Engineer: What is the target, and where is the site?

Analyst: It is an OmpH family outer membrane protein from unclassified Flavobacteriales, possibly just one domain. The site is a long, mostly helical surface mixing hydrophobic and charged side chains. All structures and effects on binding here come from computational prediction, not laboratory measurement.

Engineer: The target sequence is: MANTFYNWTAILILLFLHFKNYFMLKKCFCLFVFFSIYFCEGQKVAYVDSKYILNNIPEFTSAQEEIEDLSKMWEEEIQNLYLEIEKMYKSYKAEKYLLPEKEKKAFEENIIAREQEVREYQKSLFGPDGKLYKKQREKIEPIQEIIYNAIQEYAEKNRYEIIFDKSSELIMLYSNEDLDISNDILDQLGYNY

The starting 63-residue minibinder is: SSERRRRLEERLAALQAKLAQLQAQLAATPPVESHERFKLEGKIDIVQGLIRKTEFNLRFVPD

Co-folded model of the target and the binder:
């Protein structure tokens, strides 16, 4: 009889402990679901127009002006070299009938050598791999690097996962203007727009 | 802007027209006119360089 009574009290204690564990498990599940909802964040993406950003940087405008000024200076320099050669031809034509054959040949060879020097110099400036083209790259590439670094810093600060460049070959059939951070990049760089 | 793009496109078209003109003049210049051919070849090389410069600038103009 005493064992039967204590068995009923042990059963009630076990039922109480089971209910308490069930309630604690339900609380833990609710907290887990709550924290899961709290940590469920969407992907954060944006885009830029790198051409638009570049054209609002005064250093880019100054670089283009410097390249234009160099081009004009080199054009004028080459023009003066052609005038020098023109004078050599005029002198040769005026004097050739008075010169011995050796001196006439030497004069002709000097004109030809000078023409070759000017042609080579001109190609070194305006040729496909000339100083003019190299200068354009040298002035623009550092500015593009500044923009890239600003985008990287902005993405890290604001927890962007991907930033697209609208100026790339990426086809965007629709874009929300609120995702365009181009002006935020210009603000970070301290430029007016 | 569309104005800057328009200016650069007009400049490129003018340079291309100038190139065609100079090439036609060179073709019409006899080989015995070696100094005149030298001057025309020089002008052609400069204009080709200016075309390359203008094409490079157009790469960075917004659409």
């Amino acid at each position: 009889m005493a064992n039967t009574f204590y068995n009923w009290t042990a059963i009630l204690i076990l039922l109480f402990l089971h209910f308490k564990n069930y309630f604690m498990l339900k609380k833990c599940f609710c907290l887990f679901v709550f924290f899961s909802i709290y940590f469920c964040e969407g992907q954060k993406v944006a885009y830029v127009d790198s051409k638009y950003i570049l054209n609002n940087i005064p250093e880019f405008t100054s670089a283009q002006e410097e390249i234009e000024d160099l081009s004009k200076m080199w054009e004028e320099e080459i023009q003066n070299l052609y005038l020098e050669i023109e004078k050599m031809y005029k002198s040769y034509k005026a004097e050739k009938y008075l010169l011995p054959e050796k001196e006439k040949k030497a004069f002709e060879e000097n004109i030809i050598a000078r023409e070759q020097e000017v042609r080579e110099y001109q190609k070194s400036l305006f040729g496909p791999d000339g100083k003019l083209y190299k200068k354009q790259r040298e002035k623009i590439e550092p500015i593009q690097e500044i923009i890239y670094n600003a985008i990287q810093e902005y993405a890290e600060k604001n927890r962007y996962e991907i930033i697209f460049d609208k100026s790339s070959e990426l086809i965007m059939l629709y874009s929300n203007e609120d995702l365009d951070i181009s002006n935020d990049i210009l603000d970070q760089l301290g430029y007016n727009y | 802007s569309s104005e800057r793009r328009r200016r650069l496109e007009e400049r490129l078209a003018a340079l291309q027209a100038k190139l065609a003109q100079l090439q036609a003049q060179l073709a019409a210049t006899p080989p015995v006119e070696s100094h005149e051919r030298f001057k025309l070849e020089g002008k052609i090389d400069i204009v080709q360089g200016l075309i390359r410069k203008t094409e490079f600038n157009l790469r960075f103009v917004p659409d």

For the first step, if I introduce Phe38Leu + Asp45Glu + Leu50Lys + Val61Ala, does predicted binding go down? Binder Phe38 packs against target Tyr82, Ile85, Glu115 and Val118, and Leu50 against Glu75. Asp45 and Val61 only graze the target.

Analyst: No, it holds steady, so the start remains our reference, the best design so far. Leu38 keeps only Glu115, while Glu45 hydrogen-bonds to target Gln122 and Lys50 forms a salt bridge with Glu75. Gains and losses may cancel.

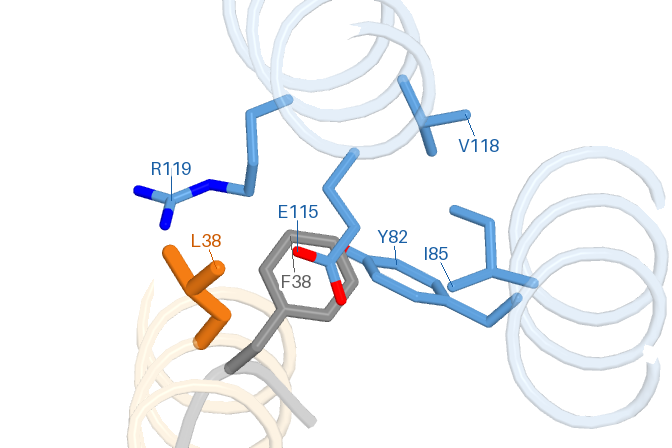
Phe38Leu near Tyr82, Ile85, Glu115 and Val118, with the old side chain gray, the new one orange and target residues blue. Dashes in these pictures mark polar contacts in a single prediction; the text counts only contacts that most of the models share.

Engineer: Is Phe38Met alone, replacing that same ring, a predicted upgrade?

Analyst: No, a downgrade. Methionine touches target Tyr82, Glu115 and Arg119 but loses Ile85 and Val118. A flexible chain probably fills this hydrophobic patch less well.

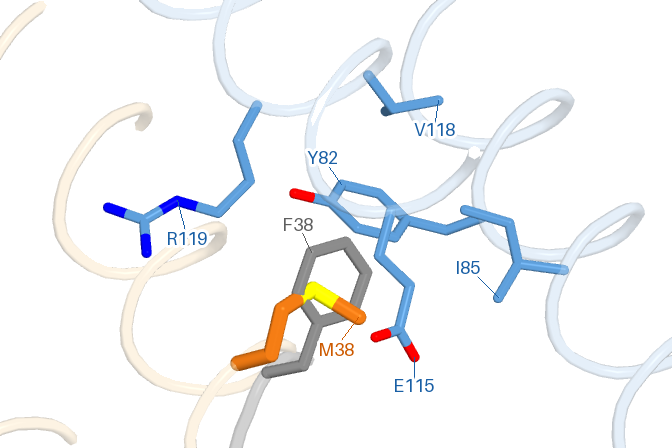
Phe38Met near target Tyr82, Ile85, Val118 and Arg119.

Engineer: Should I prioritize Arg4Ala? Arg4, on the binder's first helix, hydrogen-bonds to target Gln64.

Analyst: No particular reason; predicted binding is about unchanged. Alanine makes no steady contact, suggesting the bond is dispensable.

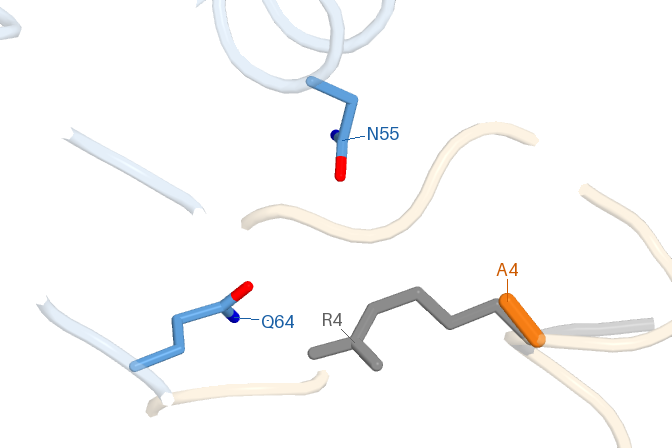
Arg4Ala near target Asn55 and Gln64.

Engineer: Describe the predicted affinity change from Lys53Leu. Lys53, on the second helix, forms a salt bridge with target Glu68, packs against Leu132 and Gln136, and makes a backbone hydrogen bond to Gln136.

Analyst: Predicted affinity falls. Leucine retains only the Gln136 packing. A shorter, branched chain may lack the reach needed here.

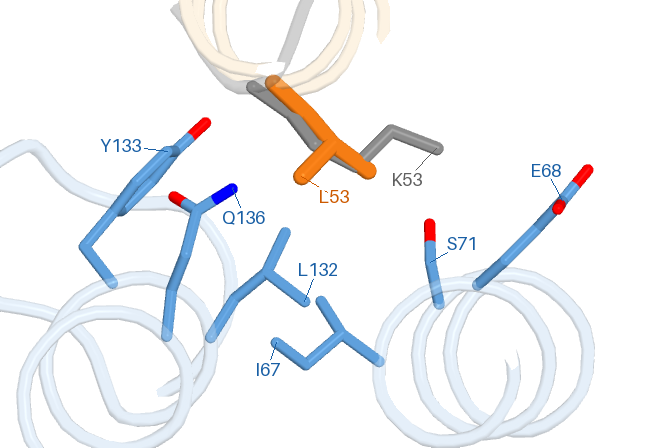
Lys53Leu near target Glu68, Leu132 and Gln136.

Engineer: With Arg52Ile, does predicted binding drop? Binder Arg52 hydrogen-bonds to the target's Phe126 backbone and rests against Pro128.

Analyst: Yes, it drops. Isoleucine trades both for packing against target Tyr133. Its side chain cannot donate a hydrogen bond, which likely matters.

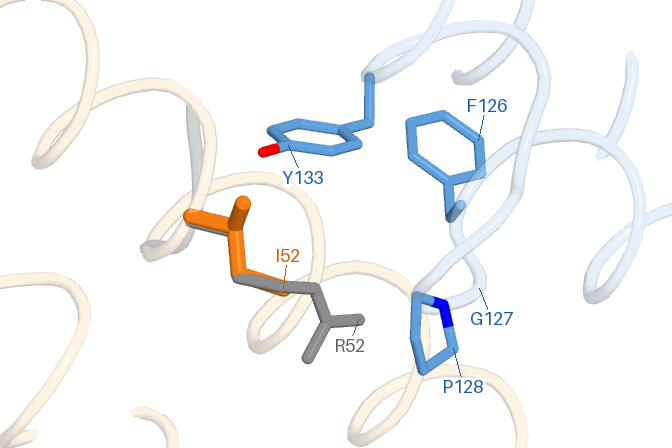
Arg52Ile near target Phe126, Pro128 and Tyr133.

Engineer: Is Arg52His, a polar replacement for that arginine, a predicted upgrade?

Analyst: No, a downgrade. Histidine also settles against target Tyr133. It can donate hydrogen bonds but seems too short to reach the Phe126 backbone.

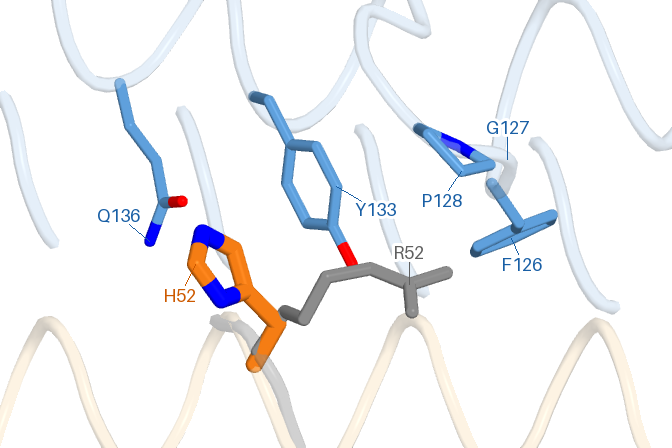
Arg52His near target Phe126, Pro128 and Tyr133.

Engineer: Should I prioritize Phe38His, putting a different ring on the target's Tyr82 and Ile85 patch?

Analyst: No, deprioritize it; predicted binding falls. Histidine packs only against target Glu115. The patch apparently prefers a larger, less polar ring.

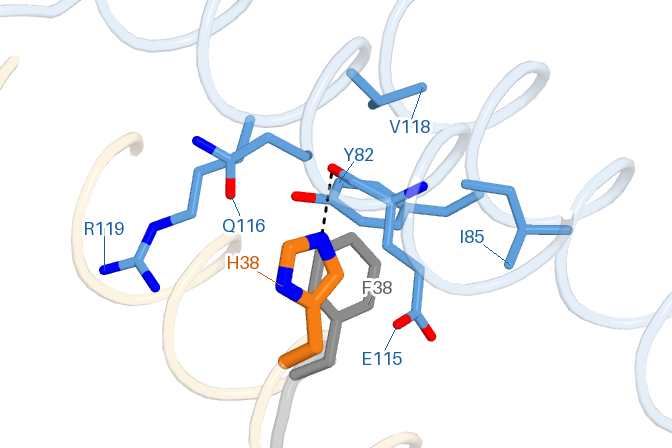
Phe38His near target Tyr82, Ile85, Glu115 and Val118.

Engineer: What does Lys53Val do to predicted affinity, replacing the lysine paired with target Glu68?

Analyst: It falls. Valine keeps the Leu132 contact and backbone bond but loses the salt bridge and Gln136 packing. Again, a short, branched chain seems a poor fit.

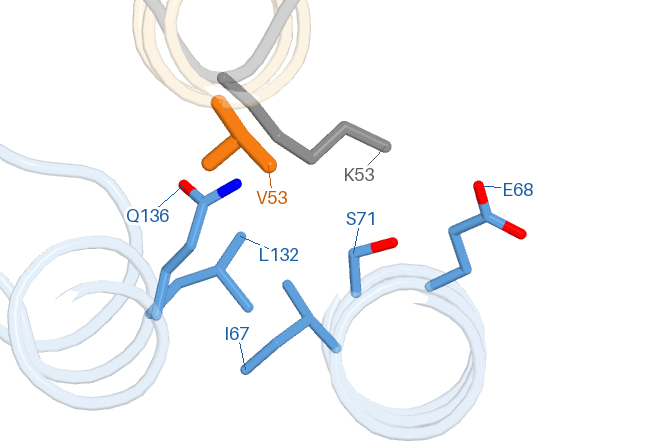
Lys53Val near target Glu68, Leu132 and Gln136.

Engineer: Does predicted binding go down with Lys39Pro + Arg52Met + Phe60Met + Pro62Leu? Binder Lys39 pairs with target Glu86, and Arg52 holds the Phe126 backbone. Binder Phe60 packs against Leu54, Ile140 and the target's own Phe60, and Pro62 against Lys51 and Asn55.

Analyst: Yes, it drops. The salt bridge and Phe126 bond vanish, and Met60 loses Leu54 and Ile140, although Leu62 picks up target Tyr52. Proline may also disturb the helix, but no single cause is isolated.

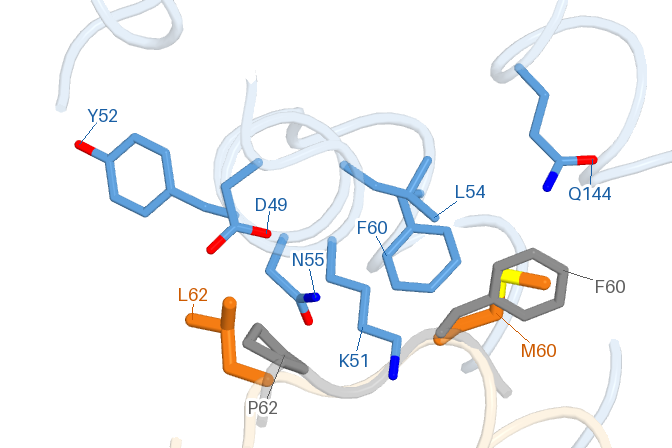
Phe60Met + Pro62Leu near target Lys51, Tyr52, Leu54 and Phe60.

Engineer: Is His35Leu + Glu41Gln + Lys53Gln + Val61Glu a predicted upgrade? Binder His35 hydrogen-bonds to target Glu86 and packs against Tyr89. Glu41 pairs with Arg119, Lys53 with Glu68, and Val61 makes little contact.

Analyst: No, a large downgrade. Both salt bridges and the Glu86 hydrogen bond disappear, while Glu61 only brushes the target. The losses probably add up.

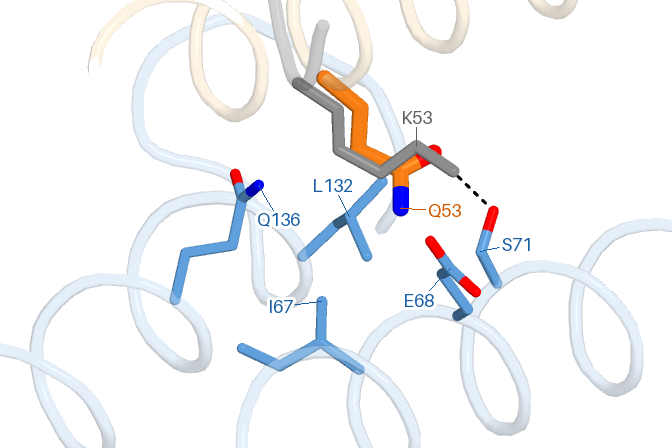
Lys53Gln near target Glu68, Leu132 and Gln136.

Engineer: Should I prioritize Val61Ala alone? This valine in the binder's tail grazes target Lys51 and Asn55.

Analyst: Yes; predicted binding rises, making this the new reference. Alanine hardly touches the target, while binder Lys53 gains target Ile67 and binder Pro62 loses Lys51. These contacts don't clearly explain the gain.

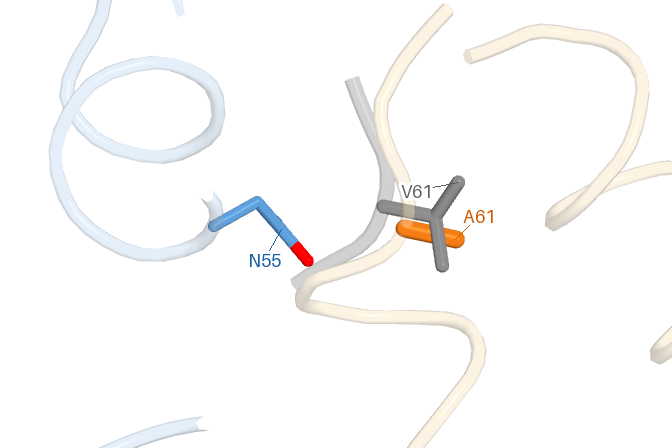
Val61Ala near target Asn55.

Engineer: Describe the predicted effect of His35Phe, at the histidine touching target Glu86 and Tyr89.

Analyst: Predicted affinity rises, so this joins Val61Ala in the reference. Phenylalanine packs against target Ile85, Glu86 and Tyr89. Broader nonpolar contact seems to outweigh losing both the hydrogen bond and binder Lys39's salt bridge.

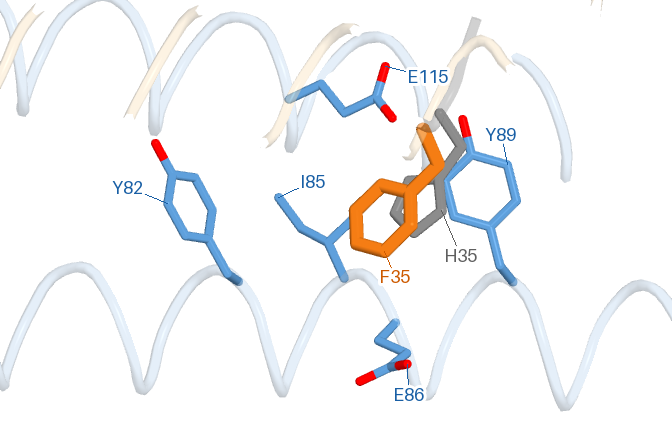
His35Phe near target Ile85, Glu86 and Tyr89.

Engineer: If I introduce Lys53Met, does predicted binding go down? The lysine now touches target Ile67 as well as Glu68, Leu132 and Gln136.

Analyst: No, it holds steady, and the reference stays. Methionine loses the salt bridge and Ile67, but keeps Leu132 and Gln136 and adds Ser71. A long, unbranched, largely nonpolar chain may matter more than charge.

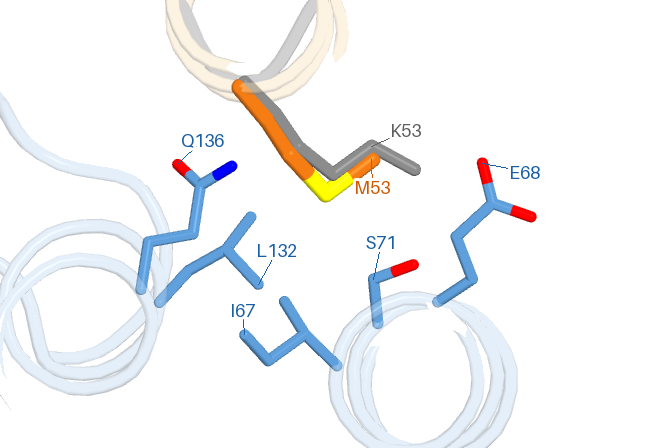
Lys53Met near target Ser71, Leu132 and Gln136.

Engineer: Is Leu50Gln + Arg52Glu + Phe60Trp + Asp63Glu a predicted upgrade? Binder Leu50 now only skims target Glu75, and Arg52 holds the Phe126 backbone. Binder Phe60 packs against target Leu54, Phe60, Ile140 and Gln144, and Asp63 pairs with Lys51.

Analyst: No, a downgrade. Gln50 hydrogen-bonds to target Ser71 and Glu75, and Glu63 keeps the salt bridge. But Glu52 has no steady contact, and Trp60 packs only against Leu54. Either loss could contribute.

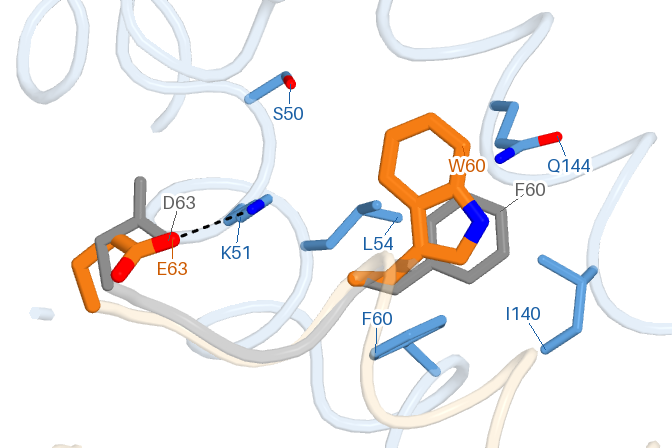
Phe60Trp + Asp63Glu near target Lys51, Leu54, Phe60 and Ile140.

Engineer: Should I prioritize Phe35Leu? The binder's ring covers target Ile85, Glu86 and Tyr89.

Analyst: No particular reason; predicted binding is about the same, so phenylalanine stays. Leucine keeps Glu86 and Tyr89, suggesting hydrophobic bulk suffices without a ring.

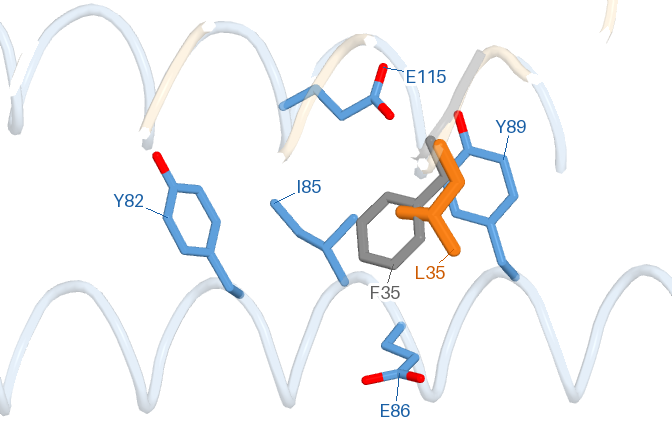
Phe35Leu near target Ile85, Glu86 and Tyr89.

Engineer: How does predicted affinity change with Arg11Lys + Lys43Gln + Asp45Val + Phe60Gln? Binder Arg11 currently has no steady contact, Lys43 grazes target Tyr82, and Asp45 grazes Gln122 and Phe126. Binder Phe60 still sits against the Leu54 patch.

Analyst: It rises, and all four enter the reference. Lys11 pairs with target Glu68, Gln43 makes a backbone hydrogen bond to Tyr82, and Val45 packs against Gln122. Gln60 loses Ile140 but keeps target Leu54 and Phe60 and hydrogen-bonds to Gln144. Better polar pairing may help, though no mutation can take individual credit.

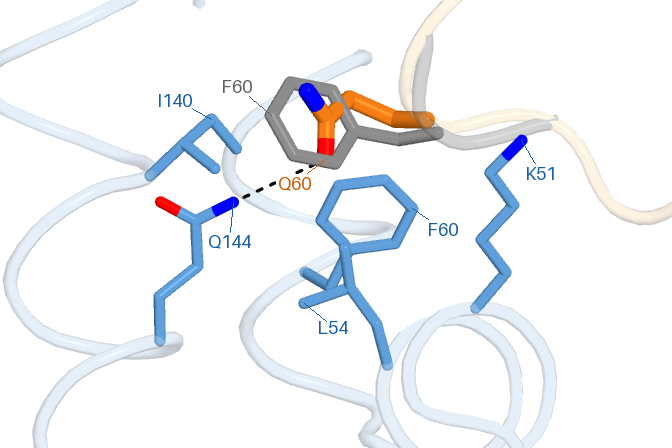
Phe60Gln near target Leu54, Phe60 and Gln144.

Engineer: Does Leu50Ile lower predicted binding? In this reference, the leucine packs against target Glu75.

Analyst: No, it holds steady, so leucine stays. Isoleucine keeps Glu75 and adds target Phe126, apparently too small a difference to matter.

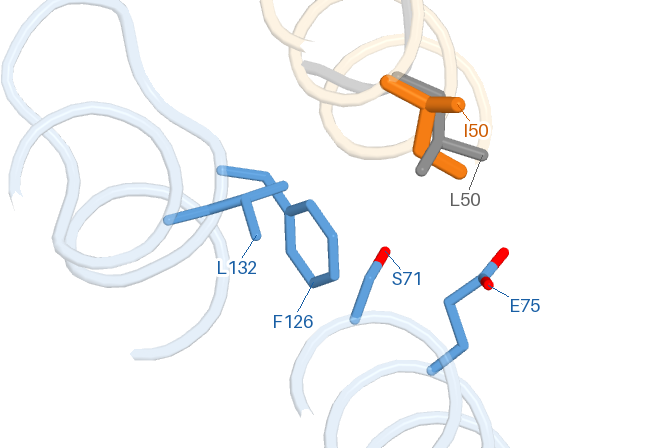
Leu50Ile near target Glu75 and Phe126.

Engineer: Is Phe35Glu + Gly42Gln + Ile46Trp + Arg59Val a predicted upgrade? Binder Phe35 covers the target's Tyr89 patch, and Ile46 packs against Glu75, Ile78 and Phe126. Gly42 lies close to Tyr82 and Gln122, and Arg59 brushes Lys51.

Analyst: No, a large downgrade. The model cannot place this binder reliably, so its contacts are unknown. Glu35 might repel target Glu86, and the larger residues at 42 and 46 might crowd the interface.

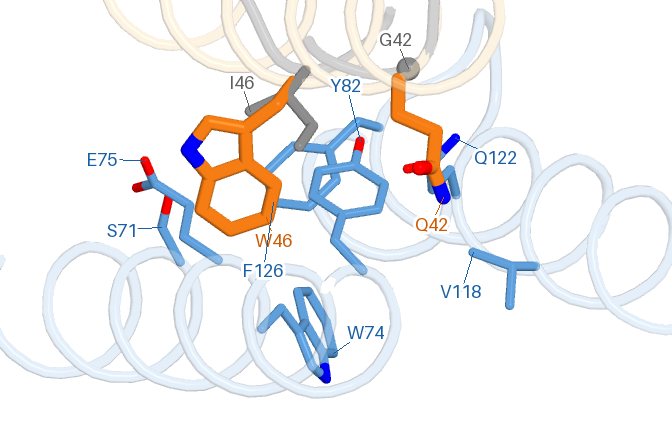
Ile46Trp + Gly42Gln laid onto the earlier design's pose, near target Glu75, Tyr82, Gln122 and Phe126.

Engineer: Which design is best overall?

Analyst: The one carrying Arg11Lys + His35Phe + Lys43Gln + Asp45Val + Phe60Gln + Val61Ala. It is predicted to bind far better than the start, with a confidently modelled interface.

Its sequence is: SSERRRRLEEKLAALQAKLAQLQAQLAATPPVESFERFKLEGQIVIVQGLIRKTEFNLRQAPD

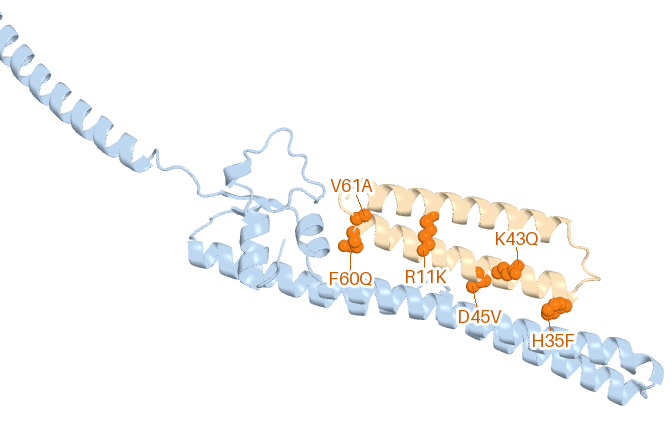
The final complex, with the target pale blue, the binder pale orange and side chains that differ from the start as orange spheres.

Engineer: What does this target want from a binder?

Analyst: The predictions favor an interface carried by the binder's second helix. They favor phenylalanine at 38 against target Tyr82, Ile85 and Val118, and phenylalanine or leucine at 35 against Tyr89. Position 52 suits arginine, which reaches the target's Phe126 backbone, and 53 suits lysine or methionine along Leu132 and Gln136. Alanine is favored at 61, while Lys11, Gln43, Val45 and Gln60 are supported only as a set.

They disfavor methionine or histidine at 38, isoleucine or histidine at 52, and short, branched chains at 53. More tentatively, avoid removing several salt bridges at once, or combining an acid at 35 with extra bulk at 42 and 46.